The target was a PH domain-containing protein from a bacterium of the candidate phyla, and the sequence used may cover just one domain. Its site consisted mainly of one face of a helix and the neighboring N-terminal loop.

Target sequence: MDVIKRTTGPETTNGSQWEVQLSVAPPPEWLEFFKQSGEASASATSPRPQRVVFDRASVVFKSDEDHVEQWIEAIDKWIASAEARYVMSLDEASRKRSLRLDDEARQRSRIQQLNDRFKNL

Starting nanobody (VHH) sequence: EVQLVESGGRLVRTGGSLRLSCAASGSTVNDYDVGWFRQAPGKEREVVALILGGSDVTWHADFVKGRFTISRDNAKNTVYLQMNSLKPEDTAVYYCAAFNVSRGKLYWGQGTQVTVSS

Computed backbone of the complex, before any changes:
Amino acid sequence: MDVIKRTTGPETTNGSQWEVQLSVAPPPEWLEFFKQSGEASASATSPRPQRVVFDRASVVFKSDEDHVEQWIEAIDKWIASAEARYVMSLDEASRKRSLRLDDEARQRSRIQQLNDRFKNL
Amino acid sequence: EVQLVESGGRLVRTGGSLRLSCAASGSTVNDYDVGWFRQAPGKEREVVALILGGSDVTWHADFVKGRFTISRDNAKNTVYLQMNSLKPEDTAVYYCAAFNVSRGKLYWGQGTQVTVSS
């Protein structure tokens, strides 16, 4: 159960602030990608990822009842975008690590060749 | 732990369509985020599309939006990439990968070659 997904529908106690739960608390880099997921929007009332508040696995937004479904649809799309970007960042980190290990191996081989070249002096 | 095998890559003409399959074994594919990646000769690997585990929520890179569609069949434990309106720049080895956040690791298939001719 390690996939980040919404596990509840929206709940409220006051009709203006709504909360959903995620399956796990997202890592900080994922949260940055979530905030970058929005499209340019002309409306002040349109869902925007920057208006979402995270508290561990809890996700809070403000909406009147007429726009809650729009918010949920947007949050799900932003979650998917954040996952895609996070996967790209993990792949890049893995590739960079492999390149560093290859470089270190080439350095060790070069140093051994130098030491071998002069070992009989 | 999870093993992935891609299939369906072949030569097609520009404007053609192709469906790639990513068959999973050793684990239930629905427990993972699964993505399609591609790597063209001399280029870095790039993510093409993603489907979230436990849901039908998907993401597609802008360069394939409207042309490619990722999907999952849980009964067959398989993820698909439907590729329409293919272009020569889509020529690449396509890989599927499975991932979950808490492990921070991708499990890769072997890749399948897609070649799009003029």

All structures and outcomes here were computed, and the verdicts describe predicted interface quality without experimental support.

In the starting model, the binder's CDR2 lay along the target helix from Asp76 to Ala84, with framework residues farther along it. CDR3 spanned the helix and the target's N-terminus around Asp2. Each candidate carried edits to the binder and was compared with the best design so far, initially the starting design.

The first candidate, Leu52Phe/Val101Ala, was computed to be strongly unfavorable. Leu52 in CDR2 had rested against target Ala80 and Glu83, while Val101 in CDR3 had touched Ile4 and Pro27 and shared a backbone hydrogen bond with Asp2. No reliable pose emerged, so either added bulk at 52 or lost packing at 101 could have mattered.

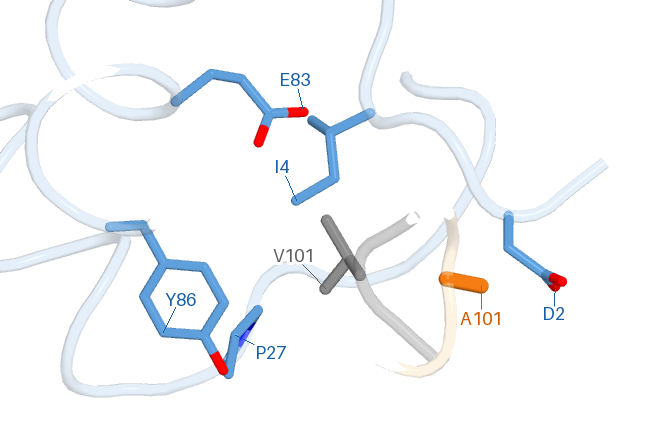
Val101Ala is laid onto the earlier pose, with the old side chain gray, the new one orange, and target Asp2, Ile4, Pro27, Glu83 and Tyr86 blue. Throughout, dashed lines are the polar contacts of just the one model drawn; a bond that most other predictions lack is treated as absent in the text.

Gly53Ile, in CDR2, was computed to be unfavorable. The glycine had only grazed target Val3 and Lys5, and the variant could not be placed with confidence. A branched side chain may have been hard to fit beside that loop.

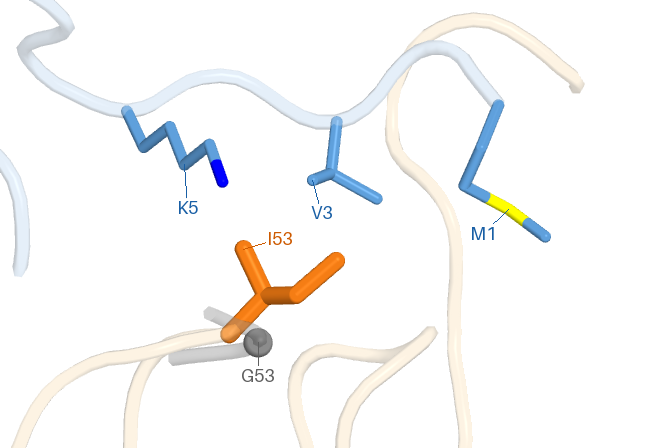
Gly53Ile is shown beside target Met1, Val3 and Lys5.

Val101Lys was computed to be unfavorable, and its pose was uncertain. The valine had occupied a nonpolar spot by target Ile4 and Pro27, probably a poor setting for a long, charged side chain.

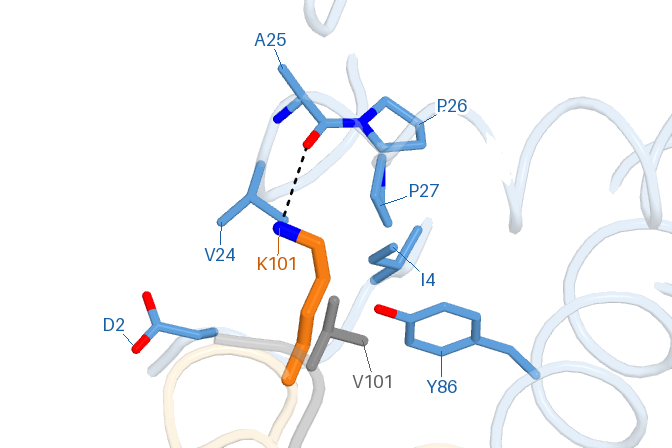
Val101Lys is shown with target Asp2, Ile4, Val24, Pro27 and Tyr86.

For Leu52Phe/Phe99Lys, the computed result was very unfavorable. Besides enlarging the residue facing target Ala80 and Glu83, this removed a CDR3 ring that had covered Tyr86, Val87 and Leu90. Lysine would be expected to suit that hydrophobic patch badly, though there was no dependable pose and neither edit was tested alone.

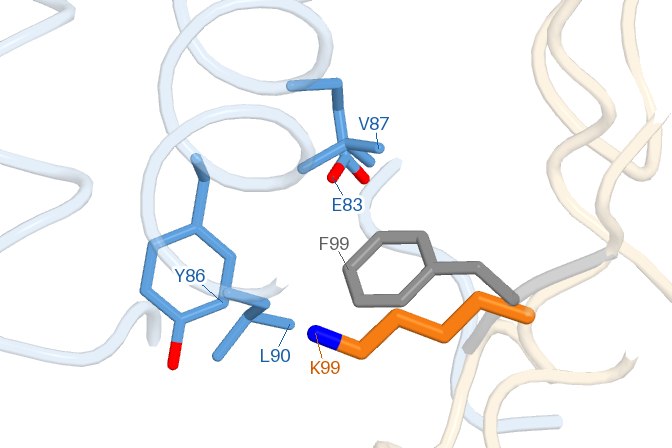
Phe99Lys is laid onto the earlier pose near target Glu83, Tyr86, Val87 and Leu90.

Phe99Leu/Leu106His was computed to be markedly unfavorable, with no clear placement on the target. Both original CDR3 residues had contacted target Val87, and Leu106 had also reached Asp91. A smaller side chain and a more polar one may together have thinned the hydrophobic cover of the helix.

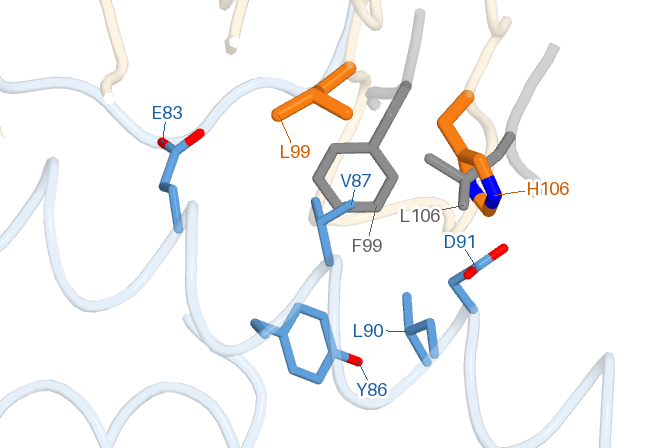
Phe99Leu/Leu106His is shown with target Glu83, Tyr86, Val87, Leu90 and Asp91.

Leu106Val was computed to be unfavorable. Valine is hydrophobic but shorter than leucine, so it may have fallen short of target Val87 and Asp91. The pose was too uncertain to confirm this.

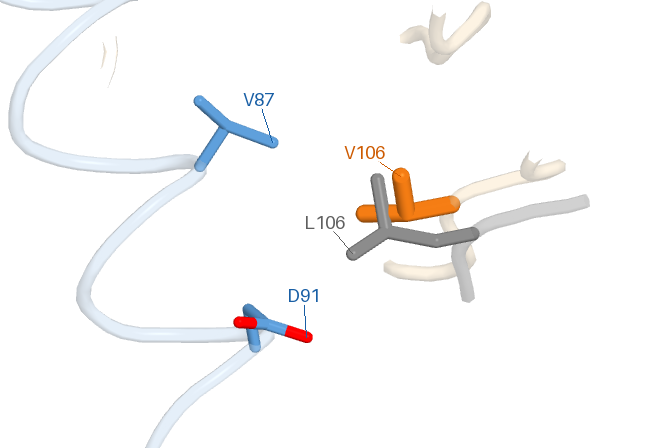
Leu106Val is shown next to target Val87 and Asp91.

The CDR2 pair Leu50Met/Leu52Phe was computed to be unfavorable and yielded no trustworthy pose. The leucines had covered target Ala80, Glu83 and Ala84. Every candidate containing Phe52 had fallen behind, hinting that the ring fitted poorly against the helix, but another edit always accompanied it.

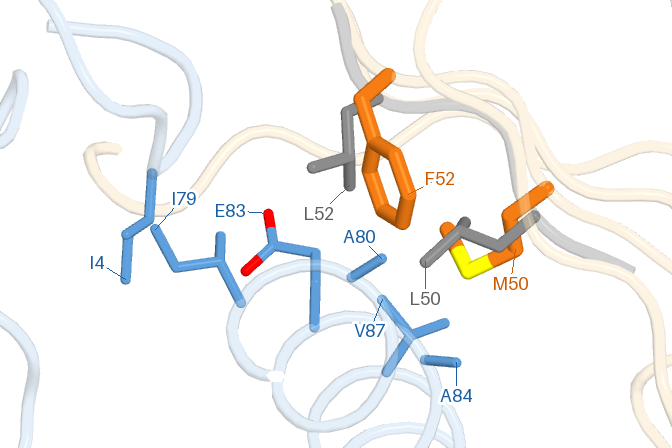
Leu50Met/Leu52Phe is shown with target Ile4, Ile79, Ala80, Glu83, Ala84 and Val87.

Leu52Ile/Ser102Val was computed to be favorable and became the best design so far. Ile52 kept the leucine's contacts with target Ala80 and Glu83. In CDR3, Val102 gave up the serine's hydrogen bond to target Asp2 but stayed against that residue, and binder Asn100 gained contact with target Val3. A better fit along the N-terminal loop may have helped, although the edits could not be credited separately.

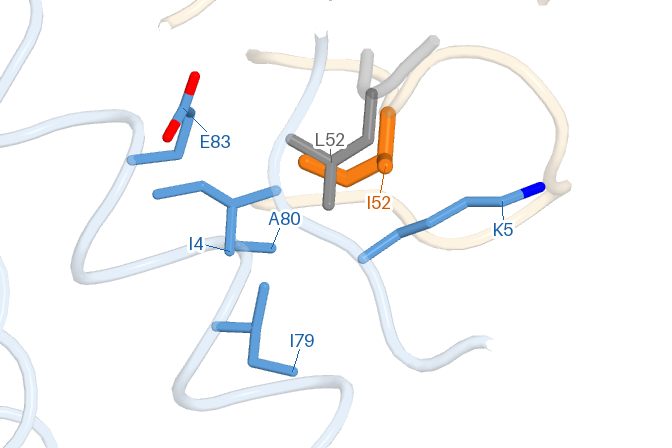
Leu52Ile is shown among target Ile4, Lys5, Ile79, Ala80 and Glu83.

Val101Ser/Lys105Glu was computed to be favorable, and both edits were carried forward. Position 101 traded its backbone bond to target Asp2 and its contact with Ile4 for a hydrogen bond to Glu83 and packing against Tyr86. Binder Gly53 and Asn100 gained hydrogen bonds to target Lys5 and Met1, respectively, while the framework salt bridges from Glu44 to target Arg95 and from Arg45 to target Asp91 disappeared. Position 105 had no lasting target contact in either form. A serine hydroxyl paired with a carboxylate was therefore the likelier explanation, though an indirect effect of Glu105 remained possible.

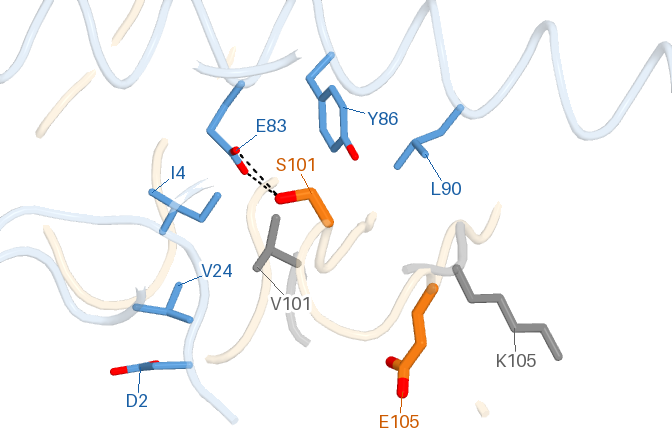
Val101Ser/Lys105Glu is shown with target Asp2, Ile4, Val24, Glu83, Tyr86 and Leu90.

Gly53Pro/Gly54Asn was computed to be unfavorable. Pro53 touched target Val3 but lost the glycine's backbone hydrogen bond to Lys5, and position 54 still only brushed Lys5. Binder Asn100 also lost its bond to target Met1. Replacing flexible glycines may have restricted the shape of CDR2, at a cost that new packing by binder Phe99 and Val102 did not repay.

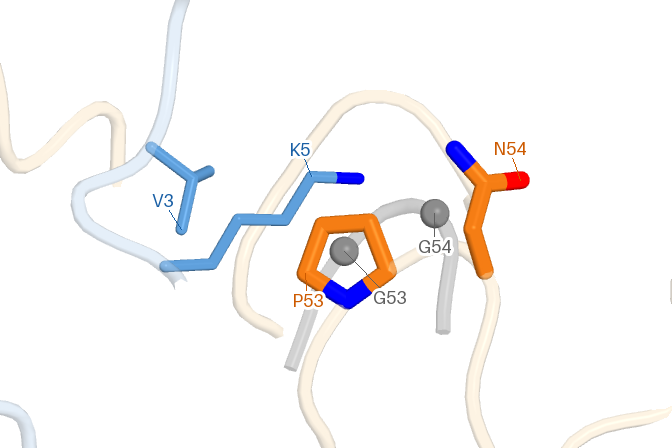
Gly53Pro/Gly54Asn is shown beside target Val3 and Lys5.

Tyr32Arg/Leu106Gly was computed to be highly unfavorable. In CDR1, a tyrosine that had scarcely reached target Val3 became an arginine forming a salt bridge with Asp2. Gly106, however, lost the leucine's contacts with target Val87 and Asp91. The pose shifted, and framework Phe37 left target Val87 and Met88. Lost helix packing plausibly outweighed the new charge pair, in keeping with the Leu106Val result.

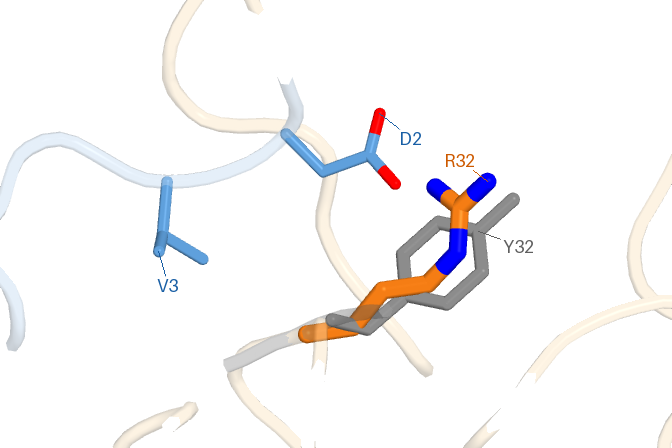
Tyr32Arg is shown near target Asp2 and Val3.

Val102Ala was computed to be favorable and joined the best design so far. The valine had by then lain against target Met1, Ile4 and Val24, whereas alanine touched only Met1. Binder Leu106 gained contact with target Leu90. The smaller residue may have let CDR3 settle against the helix, since the local contacts alone did not explain the gain.

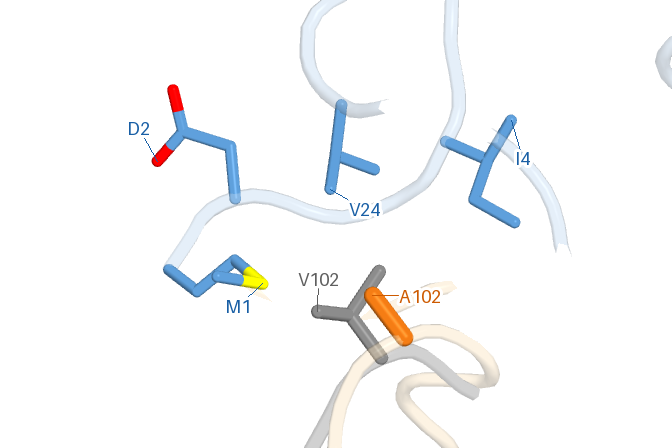
Val102Ala is shown with target Met1, Asp2, Ile4 and Val24.

The computed effect of Trp59Lys was strongly unfavorable. This CDR2 tryptophan had lain over target Ala80, Ser81 and Ala84, whose small side chains leave room for a broad ring. With lysine, the binder adopted a different pose, in which Lys59 met target Val87 and formed a salt bridge with Asp91. The ring had apparently helped to position the binder on the helix.

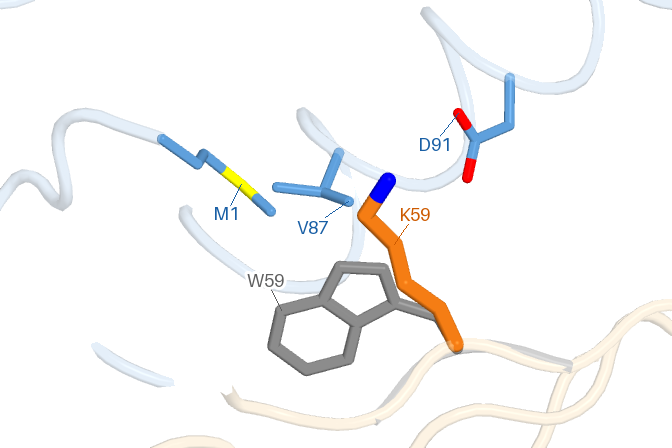
Trp59Lys is shown with the old binder laid onto the new pose, near target Met1, Val87 and Asp91.

Trp59Leu/Asn100Asp was computed to be very unfavorable. Leu59 retained only target Ala84 from the tryptophan's patch. Asp100 lost the asparagine's contact with target Val3 and its hydrogen bond to the Met1 backbone, consistent with a carboxylate lacking the amide's donor group. Either edit could have been costly.

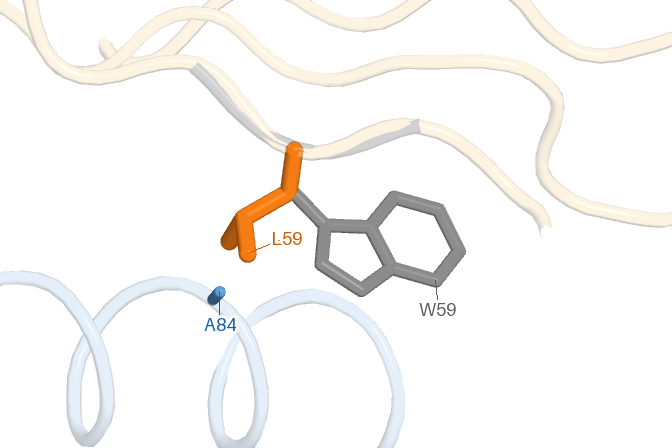
Trp59Leu is shown by target Ala84, with the old binder laid onto the new pose.

Phe99Leu/Ser101Ala was computed to be unfavorable by a wide margin. Phe99 had contacted target Glu83 and Val87, and leucine kept only Val87. Ala101, lacking a hydroxyl, lost the bond to target Glu83 as well as the contact with Tyr86. The hydrogen bonds from binder Gly53 and Asn100 vanished too, suggesting a disturbance beyond the edited positions.

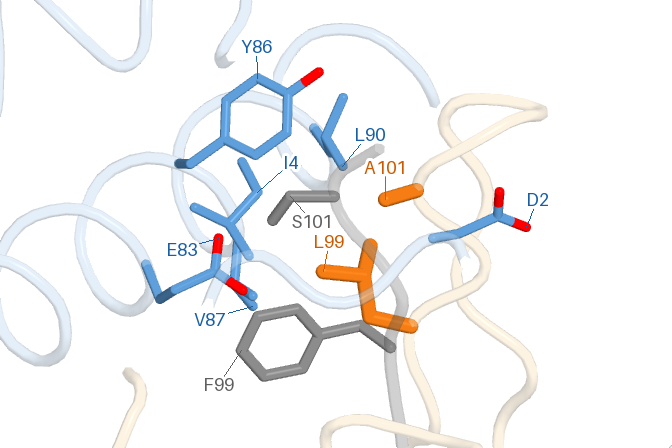
Phe99Leu/Ser101Ala is shown with target Asp2, Ile4, Glu83, Tyr86, Val87 and Leu90.

Ser101Ile was computed to be strongly unfavorable. Isoleucine pressed against target Ile4, Pro27, Glu83 and Tyr86 but could not supply the serine's hydrogen bond, and binder Gly53 lost its bond to target Lys5. This single edit suggested that a small polar partner for Glu83 mattered more than broader packing.

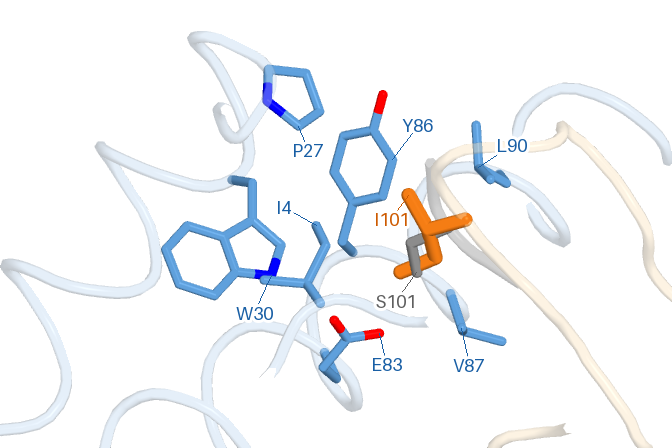
Ser101Ile is shown among target Ile4, Pro27, Trp30, Glu83, Tyr86, Val87 and Leu90.

For Ser101Phe, the computed outcome was highly unfavorable. The ring spread over target Glu83, Tyr86, Val87 and Leu90, but the hydrogen bond was gone and binder Leu106 lost contact with Leu90 and Asp91. The bulk may have displaced the rest of CDR3, and the return of the salt bridge from binder Arg45 did not compensate.

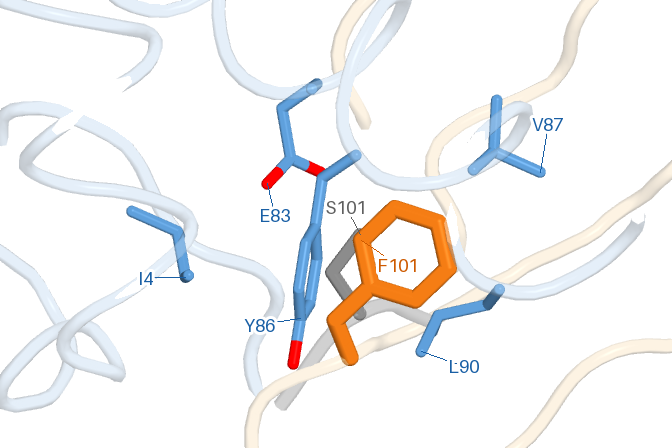
Ser101Phe is shown with target Ile4, Glu83, Tyr86, Val87 and Leu90.

The best design overall carried Leu52Ile/Val101Ser/Ser102Ala/Lys105Glu. It was computed to be far more favorable than the start, and its interface was predicted with confidence.

Its sequence was: EVQLVESGGRLVRTGGSLRLSCAASGSTVNDYDVGWFRQAPGKEREVVALIIGGSDVTWHADFVKGRFTISRDNAKNTVYLQMNSLKPEDTAVYYCAAFNSARGELYWGQGTQVTVSS

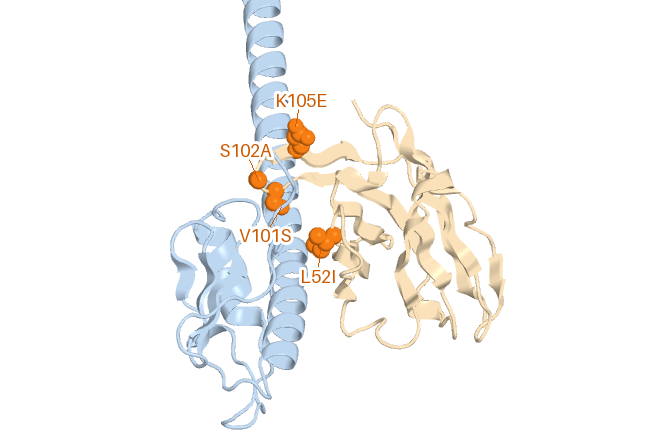
The whole final complex is shown with the target pale blue, the binder pale orange, and side chains that differ from the start as orange spheres.

Against this target, the predictions favored hydrophobic cover along the helix. On the binder, that meant tryptophan at 59 over target Ala80, Ser81 and Ala84, aliphatic residues at 50 and 52, phenylalanine at 99 against target Val87, and leucine at 106 by target Leu90 and Asp91. Toward the N-terminal loop, they favored compact residues and hydrogen bonds: Ser101 to target Glu83, the Gly53 backbone to target Lys5, and Asn100 to the backbone of target Met1, with a small alanine at 102. They disfavored bulky side chains at 101, replacing Gly53, and losing the ring at 59 or the reach of Leu106. Phenylalanine at 52 and replacements at 99 also looked unpromising, though only in paired edits. Added salt bridges did not rescue candidates that had lost these features.